# Tuning a minibinder against a DUF192 protein

An arginine sits on a loop of the target, a DUF192 domain-containing protein from Alphaproteobacteria, offering a positive charge and a long side chain to lean against. Our 63-residue minibinder meets it there. All structures and binding effects described here are inferred by computation, not observed.

Target: MNWKSCCTNWAFCFSWLVIGTCSLGQVHAEDIAYENSEIWIESAAGQHHFVVEIANTHTQRQRGLMFRRELPRNTGMLFNFGKETRLAMWMKNTFIPLDMLFVNKHGTIHRIVENTTPLSLKTIPAGAPTMVVIEFNAGVTRQSGIRPGDRVIHKIFDVD

Starting binder: QDDEDLEAYFEENGDPVLGGYDVNDPDFSEEDRQELIEDAKEALKEDPDDMELRYMLRKLEQM

The two are predicted to dock like this:
Amino acid sequence: MNWKSCCTNWAFCFSWLVIGTCSLGQVHAEDIAYENSEIWIESAAGQHHFVVEIANTHTQRQRGLMFRRELPRNTGMLFNFGKETRLAMWMKNTFIPLDMLFVNKHGTIHRIVENTTPLSLKTIPAGAPTMVVIEFNAGVTRQSGIRPGDRVIHKIFDVD
Amino acid sequence: QDDEDLEAYFEENGDPVLGGYDVNDPDFSEEDRQELIEDAKEALKEDPDDMELRYMLRKLEQM
């Protein structure tokens, strides 16, 4: 019964190799924490509810959804830039195809880009002043009937 | 000539924010700058006529 002794020695040797690999993947993916929040989007088709992770800080926005393998149903990420700016997004290190919603300071969606290409560095400009970007799984906006002109309801937007 | 036109355009319209990077954020680091330079160069291979990205790359290199 020499199998167990071989496995013990083999595991020791591979442990050195695995340490280097595991360090890069695990530390990178799990160092950044996001708070969850609820949003509603009002459309002609009705009101839609989502749970989003909020990216408020530079580090949170820079990471975004990079390296994620999936998004649970009815979830996404809300990028809060805190003020209207000229911005573009991309799919750097992003494996999941997305719908991107560009939202002004009043909570109005002024542009939607559907079904983005994973891993592409091609820039995706907002096209107008934007304070918030919301990212969902690709297909969500079409299935929900969410369109430009619709309103996002959340406390981060100005109450007129 | 063309460079001056681009600088005037962005001076009036503000620096672009790309991905999660805002070059005016106080937490924007030298490591962020170098990474964004490399990414912008790669993106310009795919779309060489993106003038806003050319301008951003030039600004990043001059910082």
């Amino acid at each position: 019964m020499n199998w167990k002794s071989c496995c013990t020695n083999w595991a020791f040797c591979f442990s050195w190799l695995v340490i280097g690999t595991c360090s890069l993947g695990q530390v990178h993916a799990e160092d950044i924490a996001y708070e969850n929040s609820e949003i509603w989007i009002e459309s002609a088709a009705g009101q839609h509810h989502f749970v989003v992770e909020i990216a408020n800080t530079h580090t949170q926005r820079q990471r975004g959804l990079m390296f994620r393998r999936e998004l649970p149903r009815n979830t996404g990420m809300l990028f809060n830039f805190g003020k209207e700016t000229r911005l573009a997004m991309w799919m750097k290190n992003t494996f999941i195809p997305l719908d991107m919603l560009f939202v002004n300071k009043h909570g109005t969606i002024h542009r939607i880009v559907e079904n983005t290409t994973p891993l592409s560095l091609k820039t995706i400009p907002a096209g107008a002043p934007t304070m918030v970007v919301i990212e969902f799984n690709a297909g969500v906006t079409r299935q929900s009937g969410i369109r430009p002109g619709d309103r996002v309801i959340h406390k981060i937007f100005d109450v007129d | 000539q063309d460079d001056e036109d681009l600088e005037a355009y962005f001076e009036e319209n503000g620096d672009p924010v790309l991905g999660g990077y805002d070059v005016n954020d106080p937490d924007f680091s030298e490591e962020d700058r170098q990474e964004l330079i490399e990414d912008a160069k790669e993106a310009l291979k795919e779309d060489p006529d993106d003038m806003e990205l050319r301008y951003m790359l030039r600004k990043l290199e001059q910082m």

That arginine is R86. The binder's V17 and G19 form backbone hydrogen bonds with the target's R86 and A88. Its second helix crosses target W90, K92 and L121, and its third lies near T123. Binder residues also reach H58, R61 and Q62 on a target helix.

Each step alters the working design, meaning the best so far, and is compared with it.

## Step 1: V23I

The binder is changed by V23I, at a loop position with no lasting target contact. The predicted result is no net effect on binding. Isoleucine makes no steady contact either, so its extra carbon probably has nothing to act on. Valine stays.

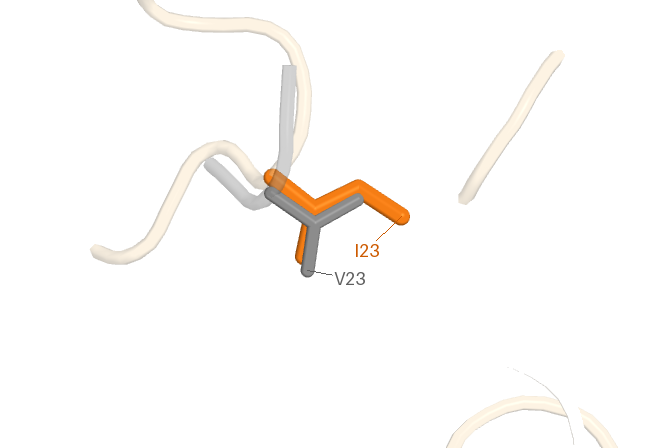
V23I, with no target residue near enough to draw; close-ups show old side chains in gray, new ones in orange and target residues in blue. Here and below, any dashes link polar atoms that lie close in one sampled model; the description keeps to bonds found in a majority of the models.

## Step 2: N13Q/D50I/E52L/L53M

Binder N13 grazes target R86, and E52 forms a salt bridge with it. D50 hydrogen-bonds to target T123, which L53 also touches. Together, the changes are predicted to leave the binder holding about as tightly.

Q13 rests against R86, I50 and L52 against T123, and M53 against W90 and T123. Nonpolar contact may offset the lost polar bonds. The set is not kept.

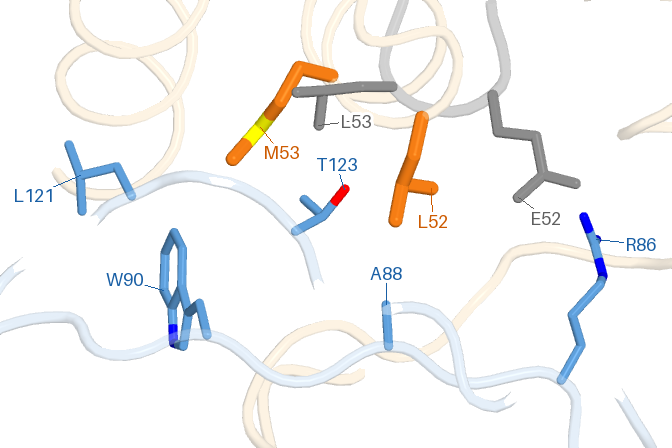
L53M and E52L near target R86, W90 and T123.

## Step 3: D25Y

D25, in the binder's long loop, touches target H58 and forms a salt bridge with R61. Incorporating D25Y is expected to reduce affinity. Tyrosine still meets H58 but has no charge to offer R61, and the binder's Y21 and D32 lose their hydrogen bonds to the target helix. Aspartate stays.

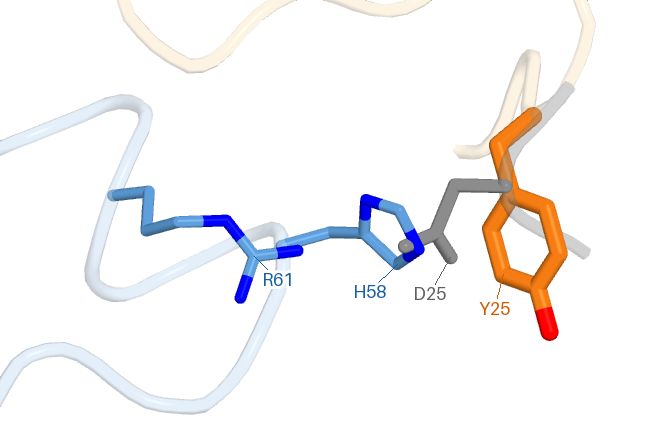
D25Y beside target H58 and R61.

## Step 4: Y21L

The binder's loop residue Y21 lies against target Q62 and hydrogen-bonds to it. Swapping in leucine should, by prediction, give an equally good binder. L21 keeps the contact without the bond, while binder D32 gains a hydrogen bond to Q62, perhaps compensating. Tyrosine is retained.

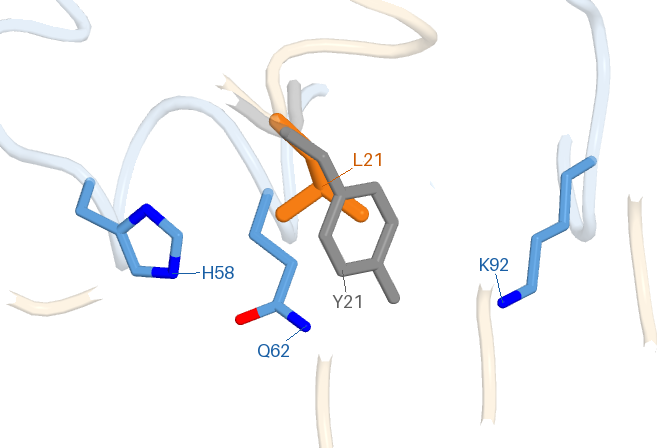
Y21L among target H58, Q62 and K92.

## Step 5: D25S

Serine now replaces the aspartate that touches target H58 and pairs with R61. According to the model, D25S likely diminishes binding. S25 still reaches H58, but the salt bridge is gone. A small polar group seems no substitute for the charge, and the change is dropped.

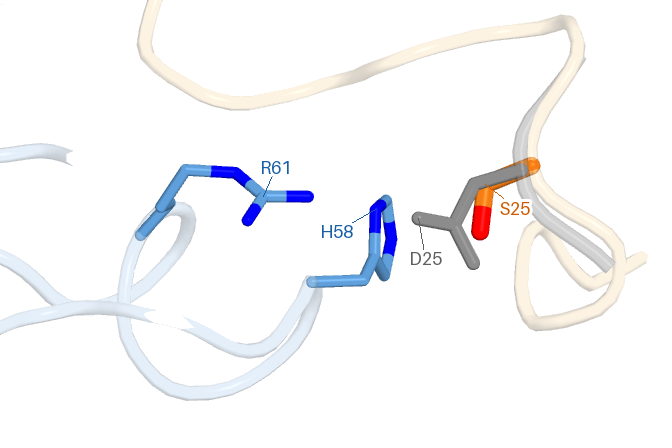
D25S beside target H58 and R61.

## Step 6: D25G

D25G removes the side chain facing target H58 and R61 altogether. Computationally, this binder compares unfavorably with the working design. Glycine holds neither residue, so D25 stays. Large, small and absent side chains all fall short, pointing to the lost salt bridge as the shared cause.

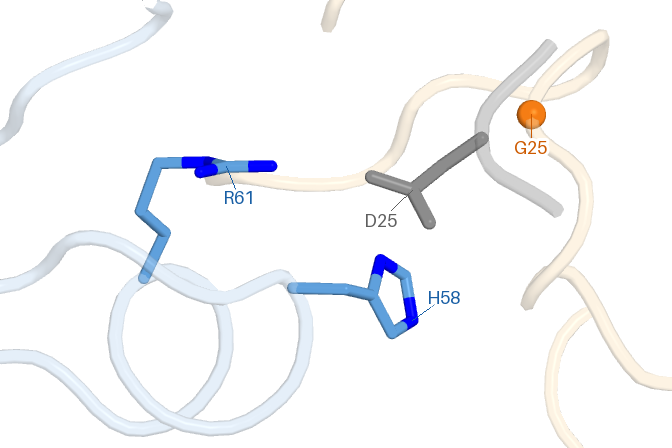
D25G with target H58 and R61.

## Step 7: D39L

The binder is changed by D39L, in its second helix, where aspartate lies against target W90 and forms a salt bridge with K92. What follows is a severe predicted impairment. The model finds no reliable placement for the binder, so new contacts cannot be read. Leucine might suit a tryptophan, but it cannot pair with lysine. It is discarded.

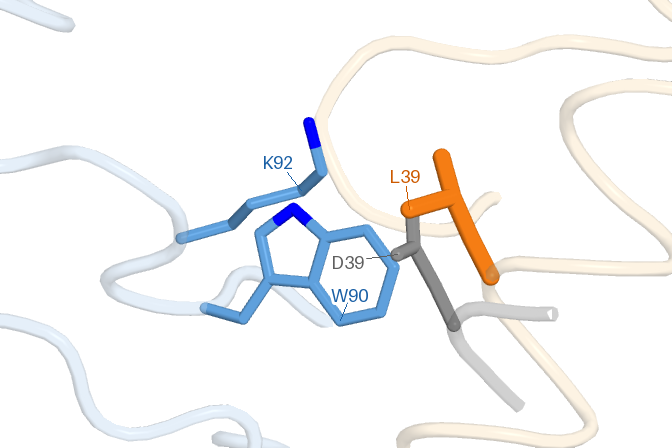
D39L near target W90 and K92.

## Step 8: L18E/E35A/D39E/E42D

Binder L18 nestles against target A88, W90 and T123. In the second helix, E35 and D39 pair with target K92, and E42 touches L121. These changes probably leave the binder holding far less tightly, by the model's estimate.

No convincing complex emerges. Putting a charge in a largely nonpolar spot and disturbing both partners of K92 are plausible causes, but this step cannot separate them. None is kept.

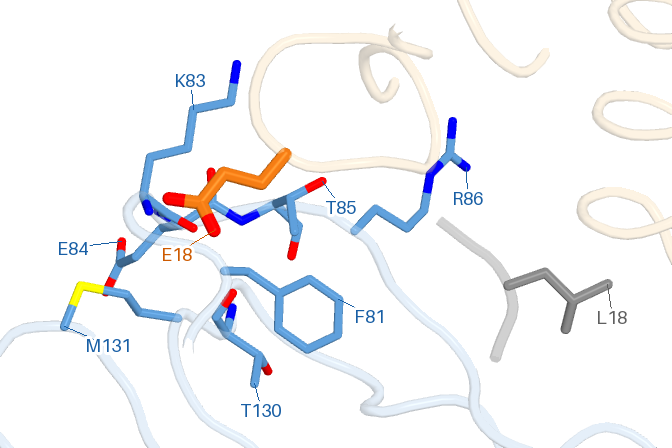
L18E laid onto the earlier design's pose, near target F81, T85 and R86.

## Step 9: F10L/V23I/A40T/E52D

F10 in the binder's first helix touches target R86, and E52 in the third forms a salt bridge with it. V23 and A40 have no steady target contacts. Incorporating these changes is predicted to boost affinity, and the variant becomes the working design.

D52 keeps the salt bridge, while L10, I23 and T40 make no lasting contact. Binder N13 settles against R86 and Y21 against W90, but L18 loses its contacts with A88, W90 and T123. This mixed picture does not explain the gain, and no single change can be credited.

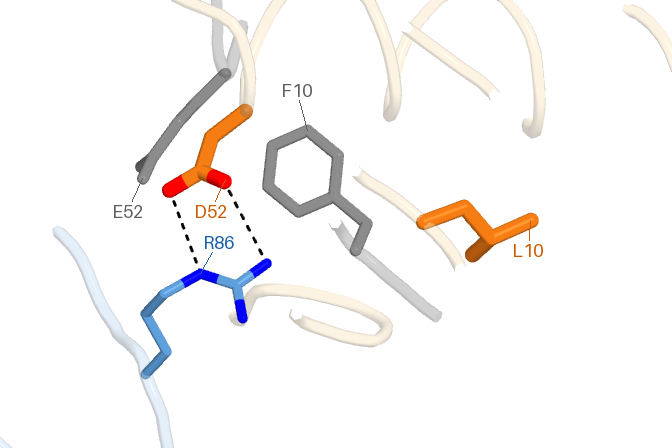
E52D and F10L around target R86.

## Step 10: N13D/G14S/G19K/F28I

Binder N13 and G14 hydrogen-bond to target R86 through backbone atoms, G19 pairs with the backbone of A88, and F28 touches H58. Swapping in this set is expected to make a much weaker binder.

The model cannot position it with confidence. Side chains in place of the glycines may crowd the close backbone approach, though the other changes could contribute. The set is rejected.

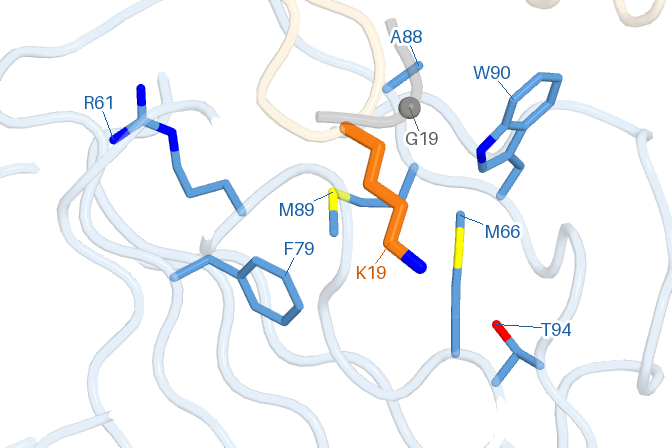
G19K near target A88, M89 and W90.

## Step 11: L53A

L53, in the binder's third helix, rests against target T123. From what the model says, L53A likely enhances binding, and it is carried forward.

Alanine itself makes no steady contact. However, binder D50 gains a hydrogen bond to T123, and E46 bonds to target S120 and the backbone of L121. Removing bulk may let these neighbors settle closer to the target loop.

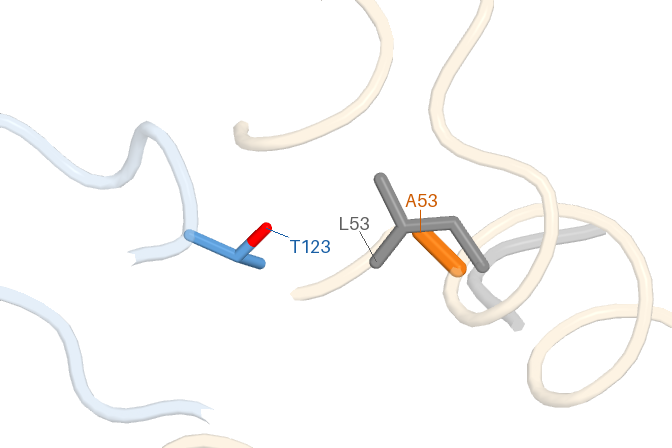
L53A beside target T123.

## Step 12: D52R

D52R reverses the charge of a binder residue that forms a salt bridge with target R86. Computationally, the variant binds comparably to the working design. R52 hydrogen-bonds to the backbone of R86 and extends along L87, A88 and T123. Its reach seems to make up for the lost bridge. D52 remains.

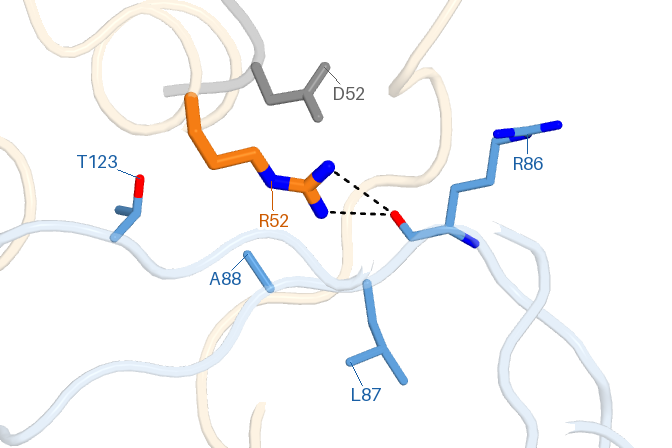
D52R with target R86, L87, A88 and T123.

## Step 13: D39E

The binder is changed by D39E, lengthening an acid that pairs with target K92 and now touches both W90 and L121. A large impairment of binding is predicted, so aspartate stays.

Glutamate keeps the salt bridge and the W90 contact, though it no longer meets L121. These contacts hardly explain so large a loss. Taken with D39L, the result suggests that this position needs a short side chain, and that charge alone is not enough.

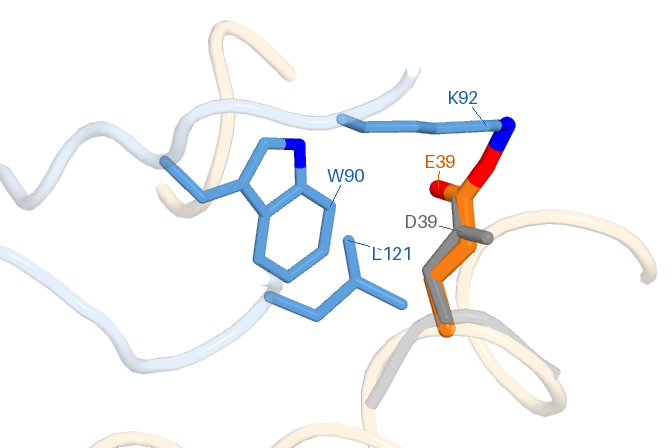
D39E among target W90, K92 and L121.

## Step 14: D32E

D32, in the binder's second helix, hydrogen-bonds to target H58. D32E probably loosens the binder's modelled grip. Glutamate keeps the bond and also leans on H58, while binder E46 loses touch with target K122. The longer side chain may shift the helix, but the contacts give no clear cause. The change is not adopted.

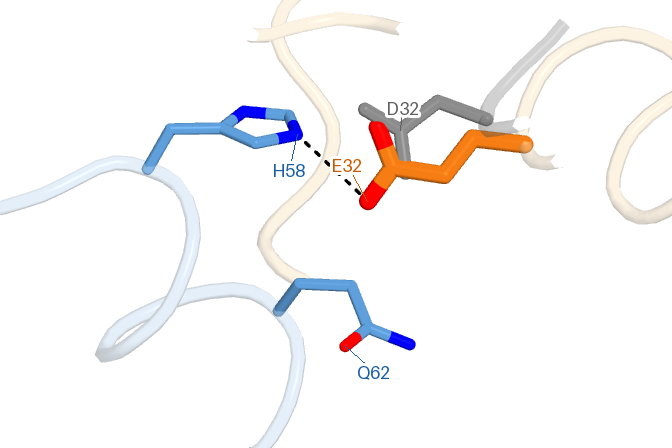
D32E near target H58 and Q62.

## Step 15: Y9E/F28G/A43E/D47N

Binder Y9 lies against target R86. The others make only glancing contacts: F28 with H58, A43 with W90, L121 and T123, and D47 with K122. Incorporating the set is predicted to reduce affinity sharply.

No dependable binding arrangement is found. Glutamate at 43 may fit poorly on a mostly nonpolar patch, and losing the aromatic rings could unsettle the binder, but the blame cannot be assigned. The working design stands.

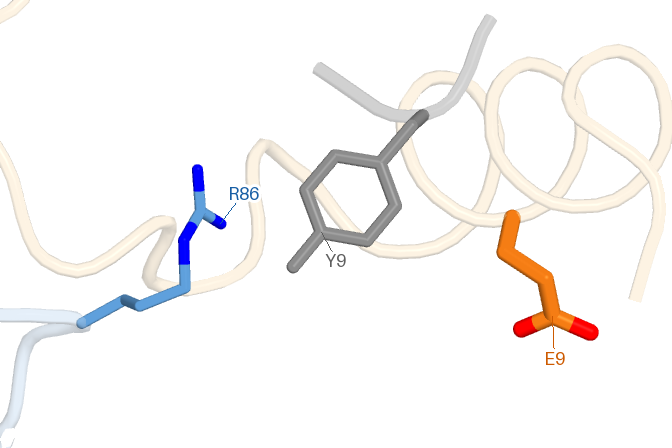
Y9E laid onto the earlier design's pose, beside target R86.

## Step 16: D52E

D52E restores the original residue where the binder's aspartate pairs with target R86. Swapping it in is expected to make a stronger binder, and it is kept.

E52 preserves the salt bridge and also reaches A88, T123 and P125, while binder Y55 comes to rest on R86. Glutamate appears to combine charge with reach, perhaps using room left by L53A.

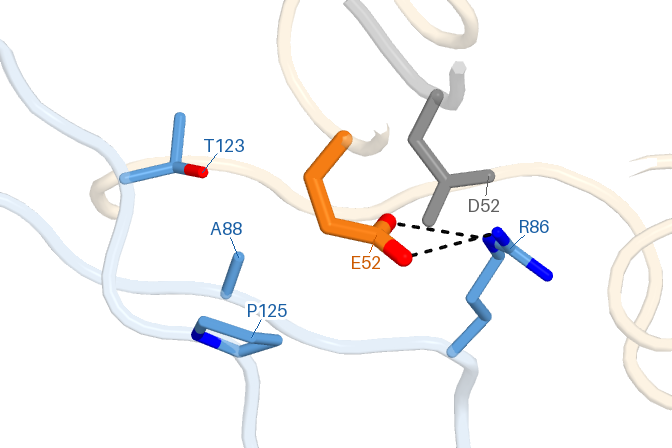
D52E with target R86, A88, T123 and P125.

## What this target wants

The best design carries F10L/V23I/A40T/L53A and is predicted to bind far better than the start, with a confidently modelled interface.

Final binder: QDDEDLEAYLEENGDPVLGGYDINDPDFSEEDRQELIEDTKEALKEDPDDMEARYMLRKLEQM

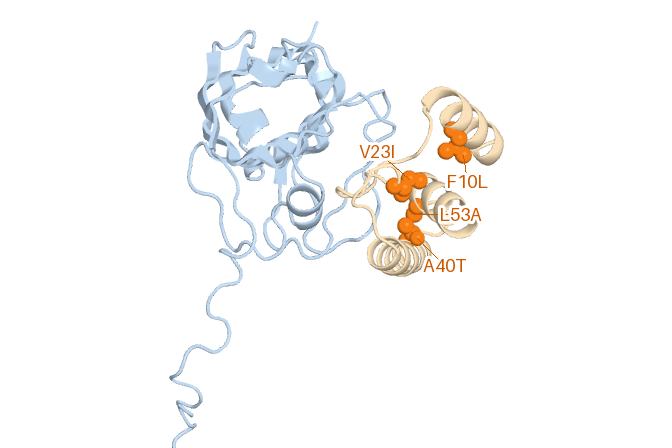
The final complex, with the target in pale blue, the binder in pale orange and side chains that differ from the start as orange spheres.

The predictions favor a binder loop whose V17 and G19 pair with the backbone of target R86 and A88, with nonpolar L18 again resting on A88, W90 and T123. Binder Y9, L10, N13 and Y55 surround R86.

They also favor well-fitted acids: aspartate at binder position 25 for target R61, at 32 for H58 and, especially, at 39 for K92. Position 52 does best with glutamate, which pairs with R86 and reaches toward P125. Alanine is preferred to leucine at 53, apparently helping E46 and D50 bond to the target loop from S120 to T123. Positions 21 and 23 tolerate the nonpolar replacements tried.

On these predictions, avoid removing the charge at 25, lengthening the acid at 32, or replacing D39, even with glutamate. Be wary too of new charges at 18, 19 or 43, although these were tested only alongside other changes.